The target is a DUF3168 domain-containing protein from Bacillus: MNFEAKTELTKALTSDEPLKSLVTGGFHNRYSNDVTKYPRVIITEIQNKDEGFYDNKSQGSALRFQLSIFCNTQTVSNETKIAKQIDNVMKNIEYTCYDSQDLFEEDNEIYHKAMRYRKSIFN

The starting design is a 70-residue minibinder: MSKRRVRMTLNSGEQATVERVERDGRVTLTLVSSAGSAPIDVDDPEYDDIRMLPLEVVEAALEEARRRAQ

Here is the predicted structure of the unmutated complex.
Amino acid sequence: MNFEAKTELTKALTSDEPLKSLVTGGFHNRYSNDVTKYPRVIITEIQNKDEGFYDNKSQGSALRFQLSIFCNTQTVSNETKIAKQIDNVMKNIEYTCYDSQDLFEEDNEIYHKAMRYRKSIFN
Amino acid sequence: MSKRRVRMTLNSGEQATVERVERDGRVTLTLVSSAGSAPIDVDDPEYDDIRMLPLEVVEAALEEARRRAQ
């Protein structure tokens, strides 16, 4: 496992001024029931495991993250612009987008773009 | 009991809905489409969160729903 990956990824996203100005609801690590500010981004680590074994010792880590853009009806027009800027930041830190999903949460009329990124790193 | 519906756009552009029902601490996921419905069987508790479901799991459930409707 790599224990610094999430912190480094979060710092890259939160320090990008164009992205920060677009994501007025901020960056978070947990879904919250009392969130009312949009657009917001949730950063979720979905995989962090050893890989590249040599002589029963890991040579690196396989990392996967989901970056979720949440917009309400008033902010969804900015969703694509946010997604493009996230992708720009993620490419600069050598993550590859391998999946993307558009979801609509009907109960609260929340638009969710889930962007999934992977990176293999040498420890 | 709680029930939650999330509409998804698949790679084909096709729309599908996942219904999540939580009852007595147990979660059931069902794919619902115009062609029919099928359960989404997840062994991993992280996949109980429909926002984290892999797209291939959703697409497989849609194909199963189509098979059941034929």

The site lies mostly on the target's strands. The binder's first strand pairs with the target stretch around D102 and F104, resting against L103 and forming salt bridges to E105 and E106. A binder loop, R51 to L53, meets a patch that includes target Y31, T44, Q66, H112 and R116, and the helix that follows begins beside target D99 and Q101.

All structures here are computed rather than measured, as is every verdict on whether an edit strengthens, weakens or preserves binding. Each trial edits the best design so far, called the baseline.

True or false: L55S is predicted to outperform the starting design? True, and it becomes the baseline. At the start of the binder's helix, leucine lies against target D99 and Q101, both polar. Serine instead hydrogen bonds to D99, with one bond involving backbone. A small hydroxyl probably suits this acidic spot better than a greasy side chain does.

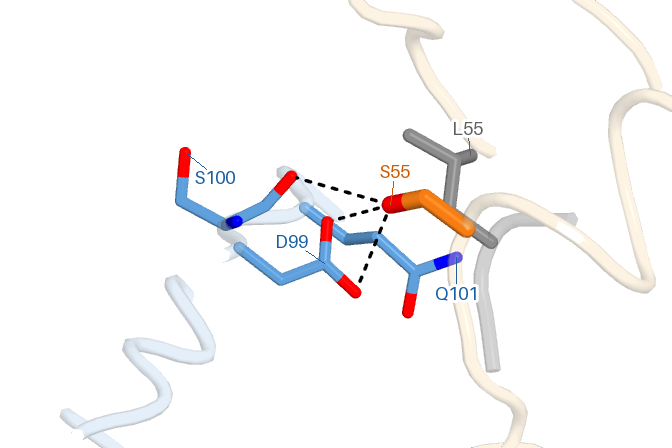
L55S is shown with the old side chain in gray, the new one in orange, and target D99, S100 and Q101 in blue. In every panel, a dashed line is a polar contact in that particular model; some don't hold up in repeat predictions, and the text doesn't count them.

Is V58S a gain or a loss for binding? A large predicted loss. V58, in the binder's helix, only grazes target Q101, yet with serine the binder cannot be placed reliably on the target. The contacts don't explain this, though a nonpolar side chain may be needed to steady the helix within the binder.

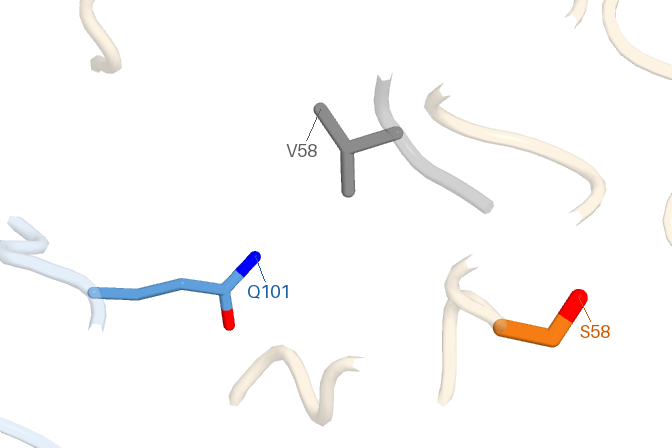
V58S is overlaid on the earlier design's pose, beside target Q101.

Do L53I and the baseline bind about equally? In the prediction, yes, so leucine stays. Either residue at this binder loop position makes a backbone hydrogen bond to target R116, and in the variant binder R51 adds one too. Isoleucine's similar size and greasiness probably make it an easy substitute.

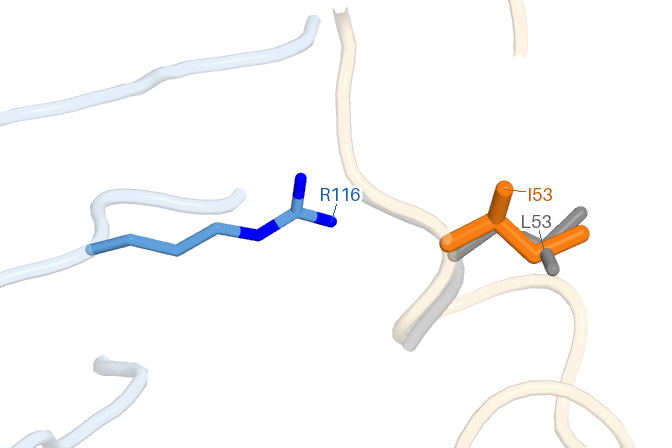
L53I is shown with target R116.

Is S55Y worse at binding than the baseline? Yes, it is predicted to be worse. Serine hydrogen bonds to target D99, while the tyrosine variant has no dependable placement. Tyrosine also carries a hydroxyl, but at the far end of a bulky ring, presumably out of position for the same job.

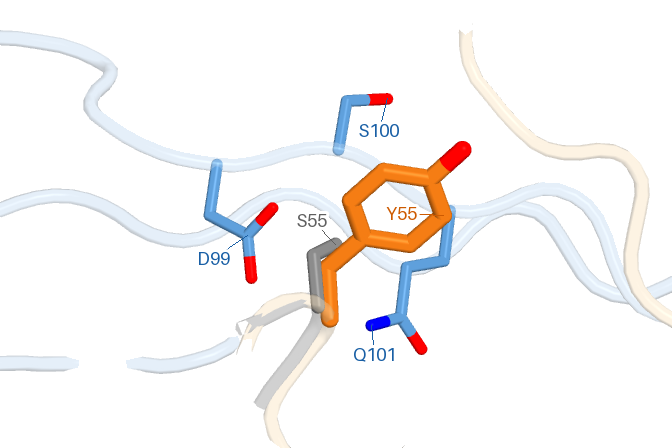
S55Y is shown with target D99, S100 and Q101.

What does M8Y+M52D do to the interaction? It loosens the modelled interaction sharply. In the baseline, M8 on the binder's strand touches target L103, and M52 in the loop rests on target T44 and Q66. The variant yields no trustworthy complex. The ring could crowd the strand, or the charge could be unwelcome on a neutral patch, but this trial cannot separate the two.

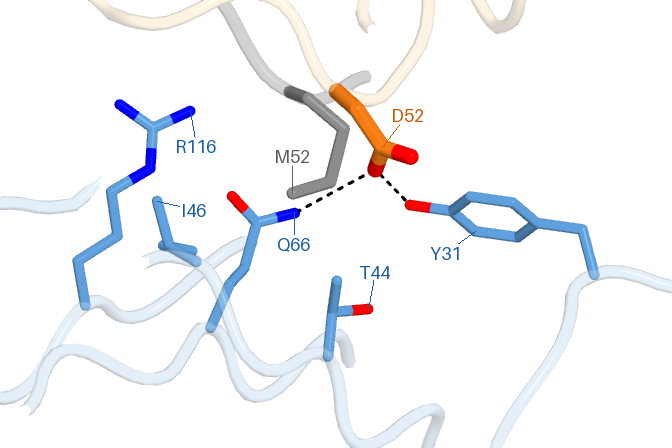
M52D is shown among target Y31, T44, I46, Q66 and R116.

True or false: R51K would bind better than the baseline? False, the two are predicted to tie, and arginine stays. In the binder's loop, lysine keeps the packing against target Y31, F70 and H112 and the backbone hydrogen bond to Q66, adding another to R116. New contacts elsewhere, including a salt bridge from binder E46 to target R64, bring no clear benefit. One long, positive side chain seems to stand in for the other.

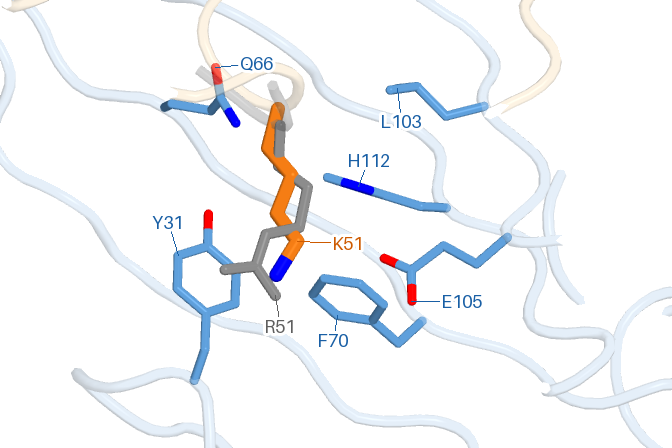
R51K is shown with target Y31, Q66, F70 and H112.

Does L53V+P54I count as a gain or a loss? A heavy loss in computed binding, with no credible arrangement on the target. In the baseline's loop, L53 makes its backbone bond to target R116, while P54 just brushes target D99, Q101 and R116. Losing proline's rigidity or shortening the leucine might unsettle the loop, but neither edit can be singled out.

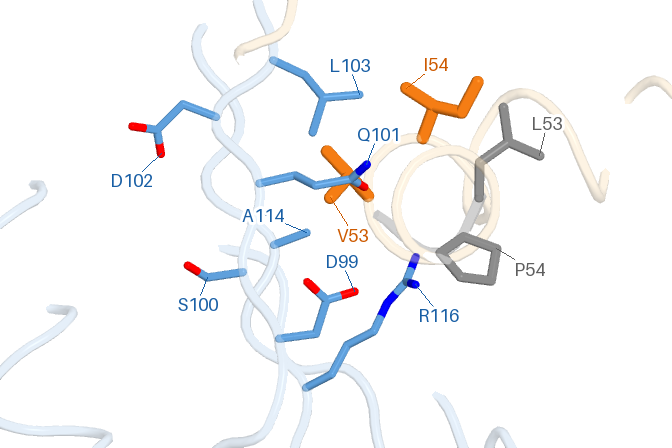
L53V+P54I is overlaid on the earlier design's pose, near target D99, Q101, L103 and R116.

Is it true that R5G+V6Q and the baseline bind about equally? No, the variant is expected to bind far worse, and its position on the target is uncertain. On the baseline's first strand, R5 lightly touches target E105 and E106, and V6 sits against target L103. Glycine tends to destabilize strands, and glutamine is a polar partner for a leucine, so either edit or both could be responsible.

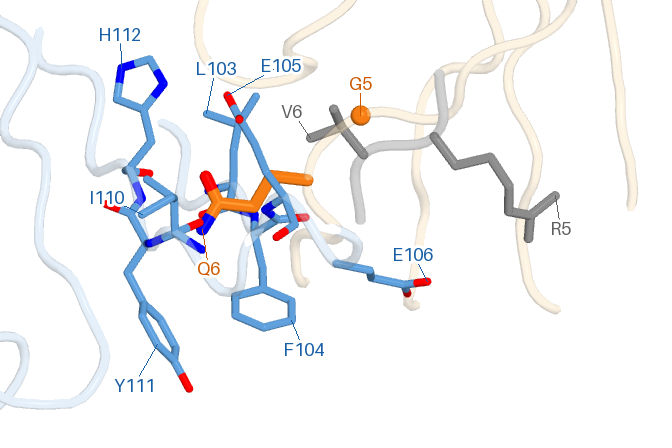
R5G+V6Q is overlaid on the earlier design's pose, along target L103, F104, E105 and E106.

Does R7K+M8H bind worse than the baseline? No, the predictions are comparable, and the edits are not kept. On the binder's strand, K7 retains the backbone pairing with target F104 and the salt bridge to E106, but loses arginine's packing on F104. H8 still touches target L103 and also reaches Q101, and the binder E46 bridge to target R64 appears again. The strand seems to tolerate these swaps while its backbone pairing survives.

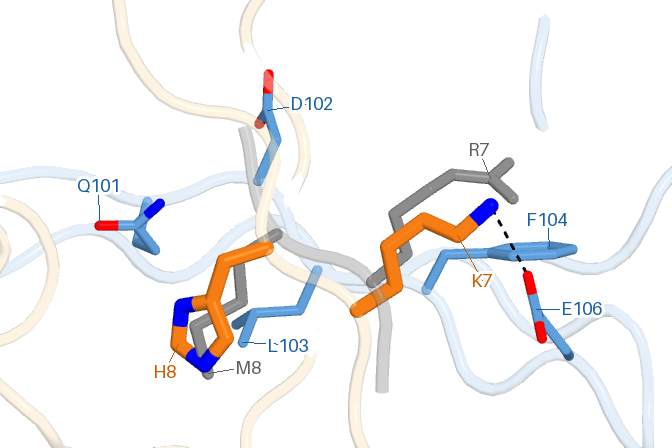
R7K+M8H is shown with target Q101, D102, L103, F104 and E106.

What does M52D alone do to the interaction? It plainly loosens it, by the computed verdict. The binder shifts, and in place of methionine's packing on target T44 and Q66, aspartate forms a salt bridge with target R40. That bridge apparently cannot repay the lost fit. M52D is therefore costly by itself, and the steeper fall with M8Y+M52D suggests the tyrosine adds harm in that pairing.

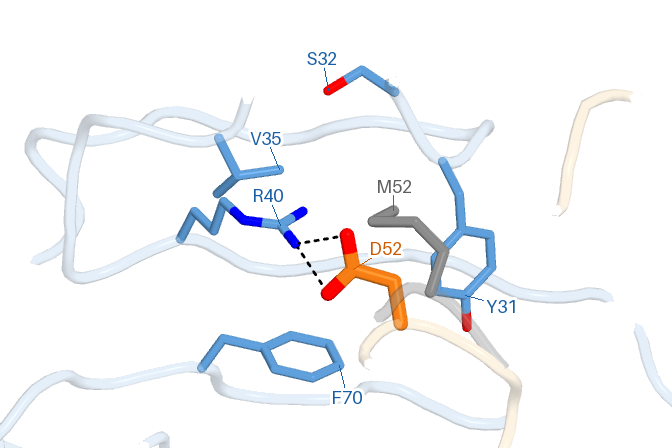
M52D is shown with the old binder overlaid on the new pose, near target Y31, S32, V35, R40 and F70.

True or false: R51L+A60E would outperform the baseline? False, predicted binding is level, so the baseline stands. In the binder's loop, leucine gives up the packing on target Y31 and F70, but still touches H112 and makes backbone hydrogen bonds to Q66 and R116. Position 60, in the binder's helix, has no lasting target contact before or after. Either the lost packing matters little, or gains elsewhere, such as a bond from binder S55 to target Q101, offset it.

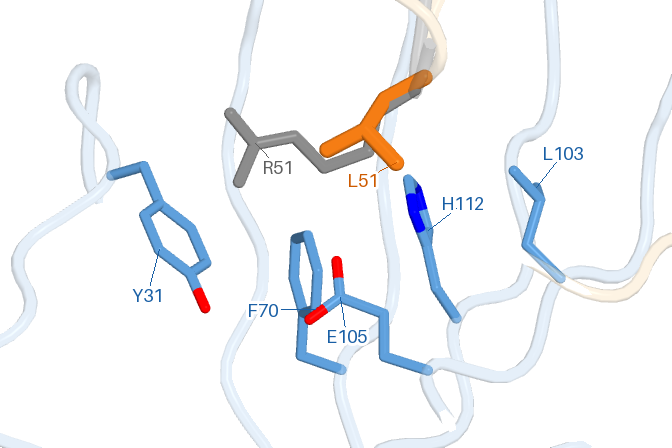
R51L is shown with target Y31, F70, L103, E105 and H112.

Would you call P54H a gain or a loss? It is a severe predicted loss, leaving no convincing docked structure. Proline makes only glancing contact with target D99, Q101 and R116, so its value probably lies in shape. Its ring restricts the backbone just where the binder's loop turns into the helix, which may hold both neighbors ready to hydrogen bond.

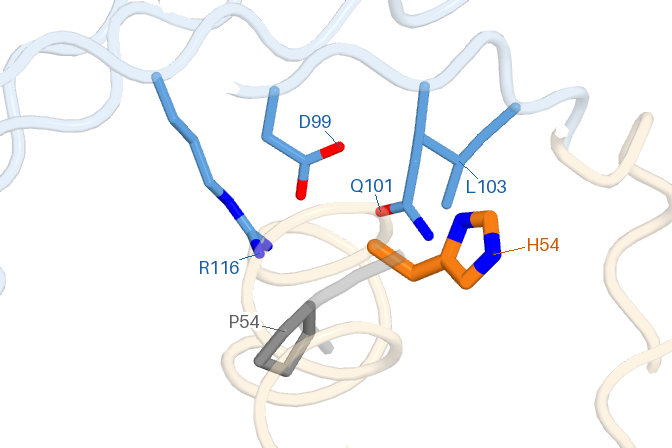
P54H is overlaid on the earlier design's pose, near target D99, Q101, L103 and R116.

Are S55V and the baseline about equal as binders? No, the variant is computed to be far worse, and where it sits is unclear. Valine has no hydroxyl to offer target D99, and its branched shape is often awkward at the start of a helix. With leucine and tyrosine also trailing serine, this binder position appears to need a side chain that is both small and polar.

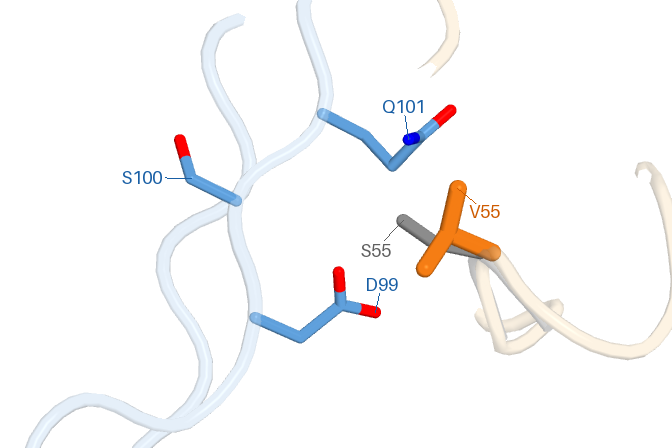
S55V is shown with target D99, S100 and Q101.

Is L53E a weaker binder than the baseline? Yes, much weaker in the prediction. Glutamate might look like a natural partner for target R116, but the baseline's link from L53 is a backbone hydrogen bond, and the variant finds no reliable seat. Since isoleucine is tolerated, the binder's loop probably depends on nonpolar bulk here.

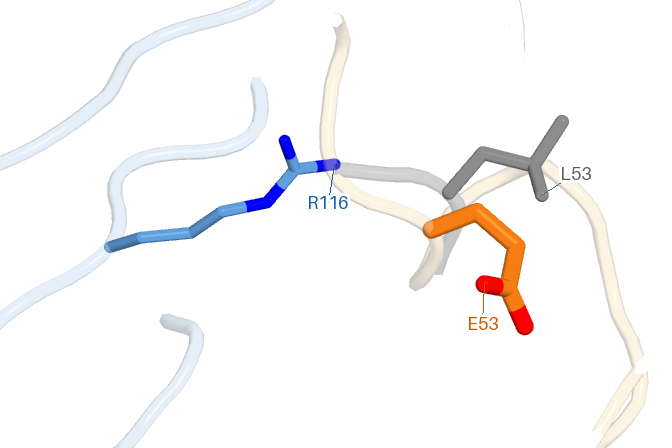
L53E is shown with target R116.

What does M8V do to the interaction? It tightens the predicted interaction and joins L55S in the baseline. Valine rests on target L103 just as methionine does, and binder R51 gains a backbone hydrogen bond to target R116. The local contact doesn't explain the gain, but valine favors strands and is less floppy than methionine, so it may firm up the binder's pairing edge.

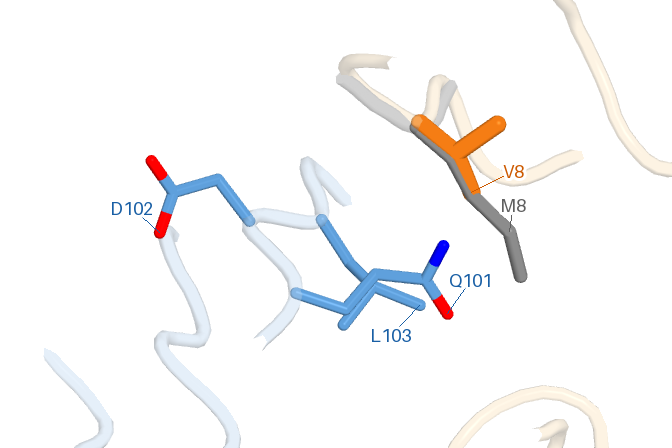
M8V is shown with target Q101, D102 and L103.

True or false: L53H would beat the new baseline? False, it is predicted to bind far worse. The loop's backbone bond to target R116 survives, and binder V8 even picks up contact with target Q101, so the contacts offer no explanation. The result does fit the idea that binder position 53 needs an aliphatic side chain.

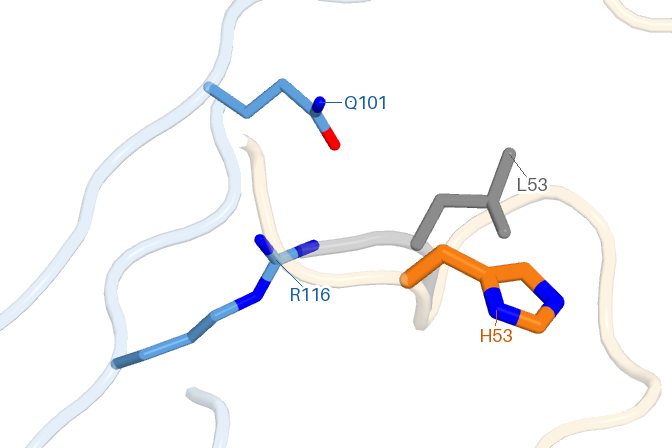
L53H is shown with target Q101 and R116.

Is Y47A+V58I a gain or a loss for binding? A predicted gain, and both edits enter the baseline. Binder loop position 47 has no persistent target contact either way, and I58 in the helix only skims target Q101, as valine does. The new contacts arise elsewhere: binder V8 packs against target Q101, binder N11 hydrogen bonds to target S100, and binder L53 adds a backbone bond to Q101. The binder may be settling differently against the site, though neither edit can take the credit alone.

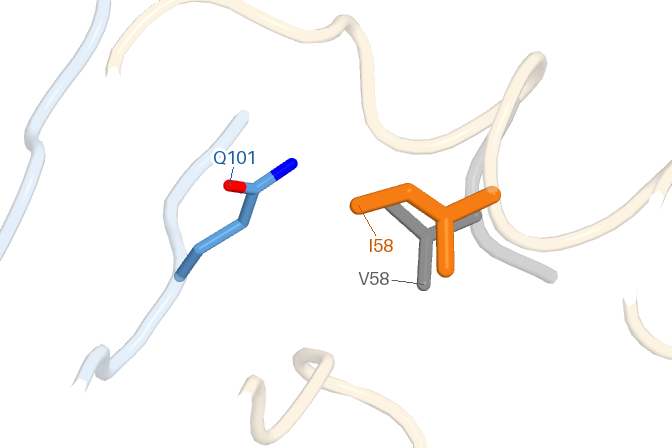
V58I is shown with target Q101.

Does R51G bind about as well as the baseline? Yes, the two are modelled as about equal, and arginine stays. In this baseline, R51 packs against target Y31 and H112 and forms a salt bridge with E105. Glycine loses all of that but keeps the backbone hydrogen bonds to target Q66 and R116. Together with the lysine and leucine variants, this suggests the backbone does the important work at this loop position.

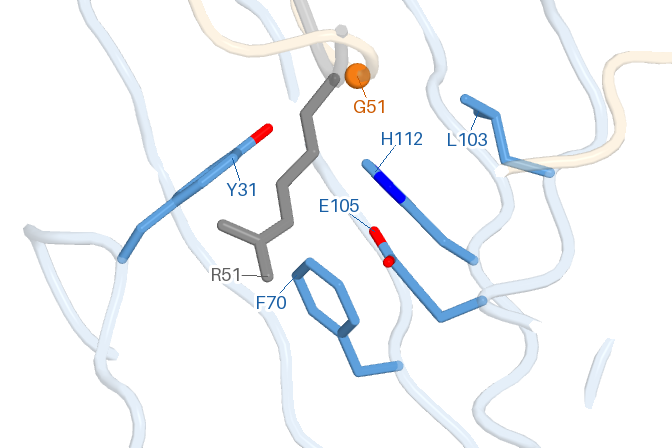
R51G is shown with target Y31, F70, L103, E105 and H112.

The best design overall carries M8V+Y47A+L55S+V58I. Its interface is modelled with confidence, and it is predicted to bind far better than the starting design. Its sequence is: MSKRRVRVTLNSGEQATVERVERDGRVTLTLVSSAGSAPIDVDDPEADDIRMLPSEVIEAALEEARRRAQ

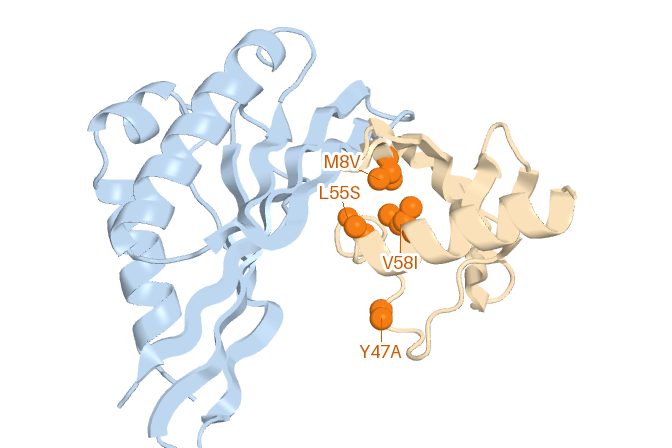
The final complex has the target in pale blue and the binder in pale orange, with side chains that differ from the start as orange spheres.

For this target, the predictions favor a binder that pairs a strand with the target's, using the backbones of binder R5, R7 and T9 against target E106, F104 and D102. Compact nonpolar side chains at binder positions 6 and 8, both valine in the best design, cover target L103, and a nearby positive residue meets E106. In the binder's loop, positions 51 and 53 supply backbone hydrogen bonds to target Q66, Q101 and R116. Position 51 accepts very different side chains, while 52 does better with methionine than aspartate against target T44 and Q66, and 53 favors leucine or isoleucine.

Leading into the binder's helix, the predictions favor proline at 54, a small polar serine at 55 to bond with target D99 and Q101, and valine or isoleucine at 58. They argue against aspartate at 52, charged or polar residues at 53, and bulky or greasy ones at 55. They also discourage treating light contact as permission to edit freely: positions 54 and 58 hardly meet the target, yet histidine at the first or serine at the second sharply lowers predicted binding.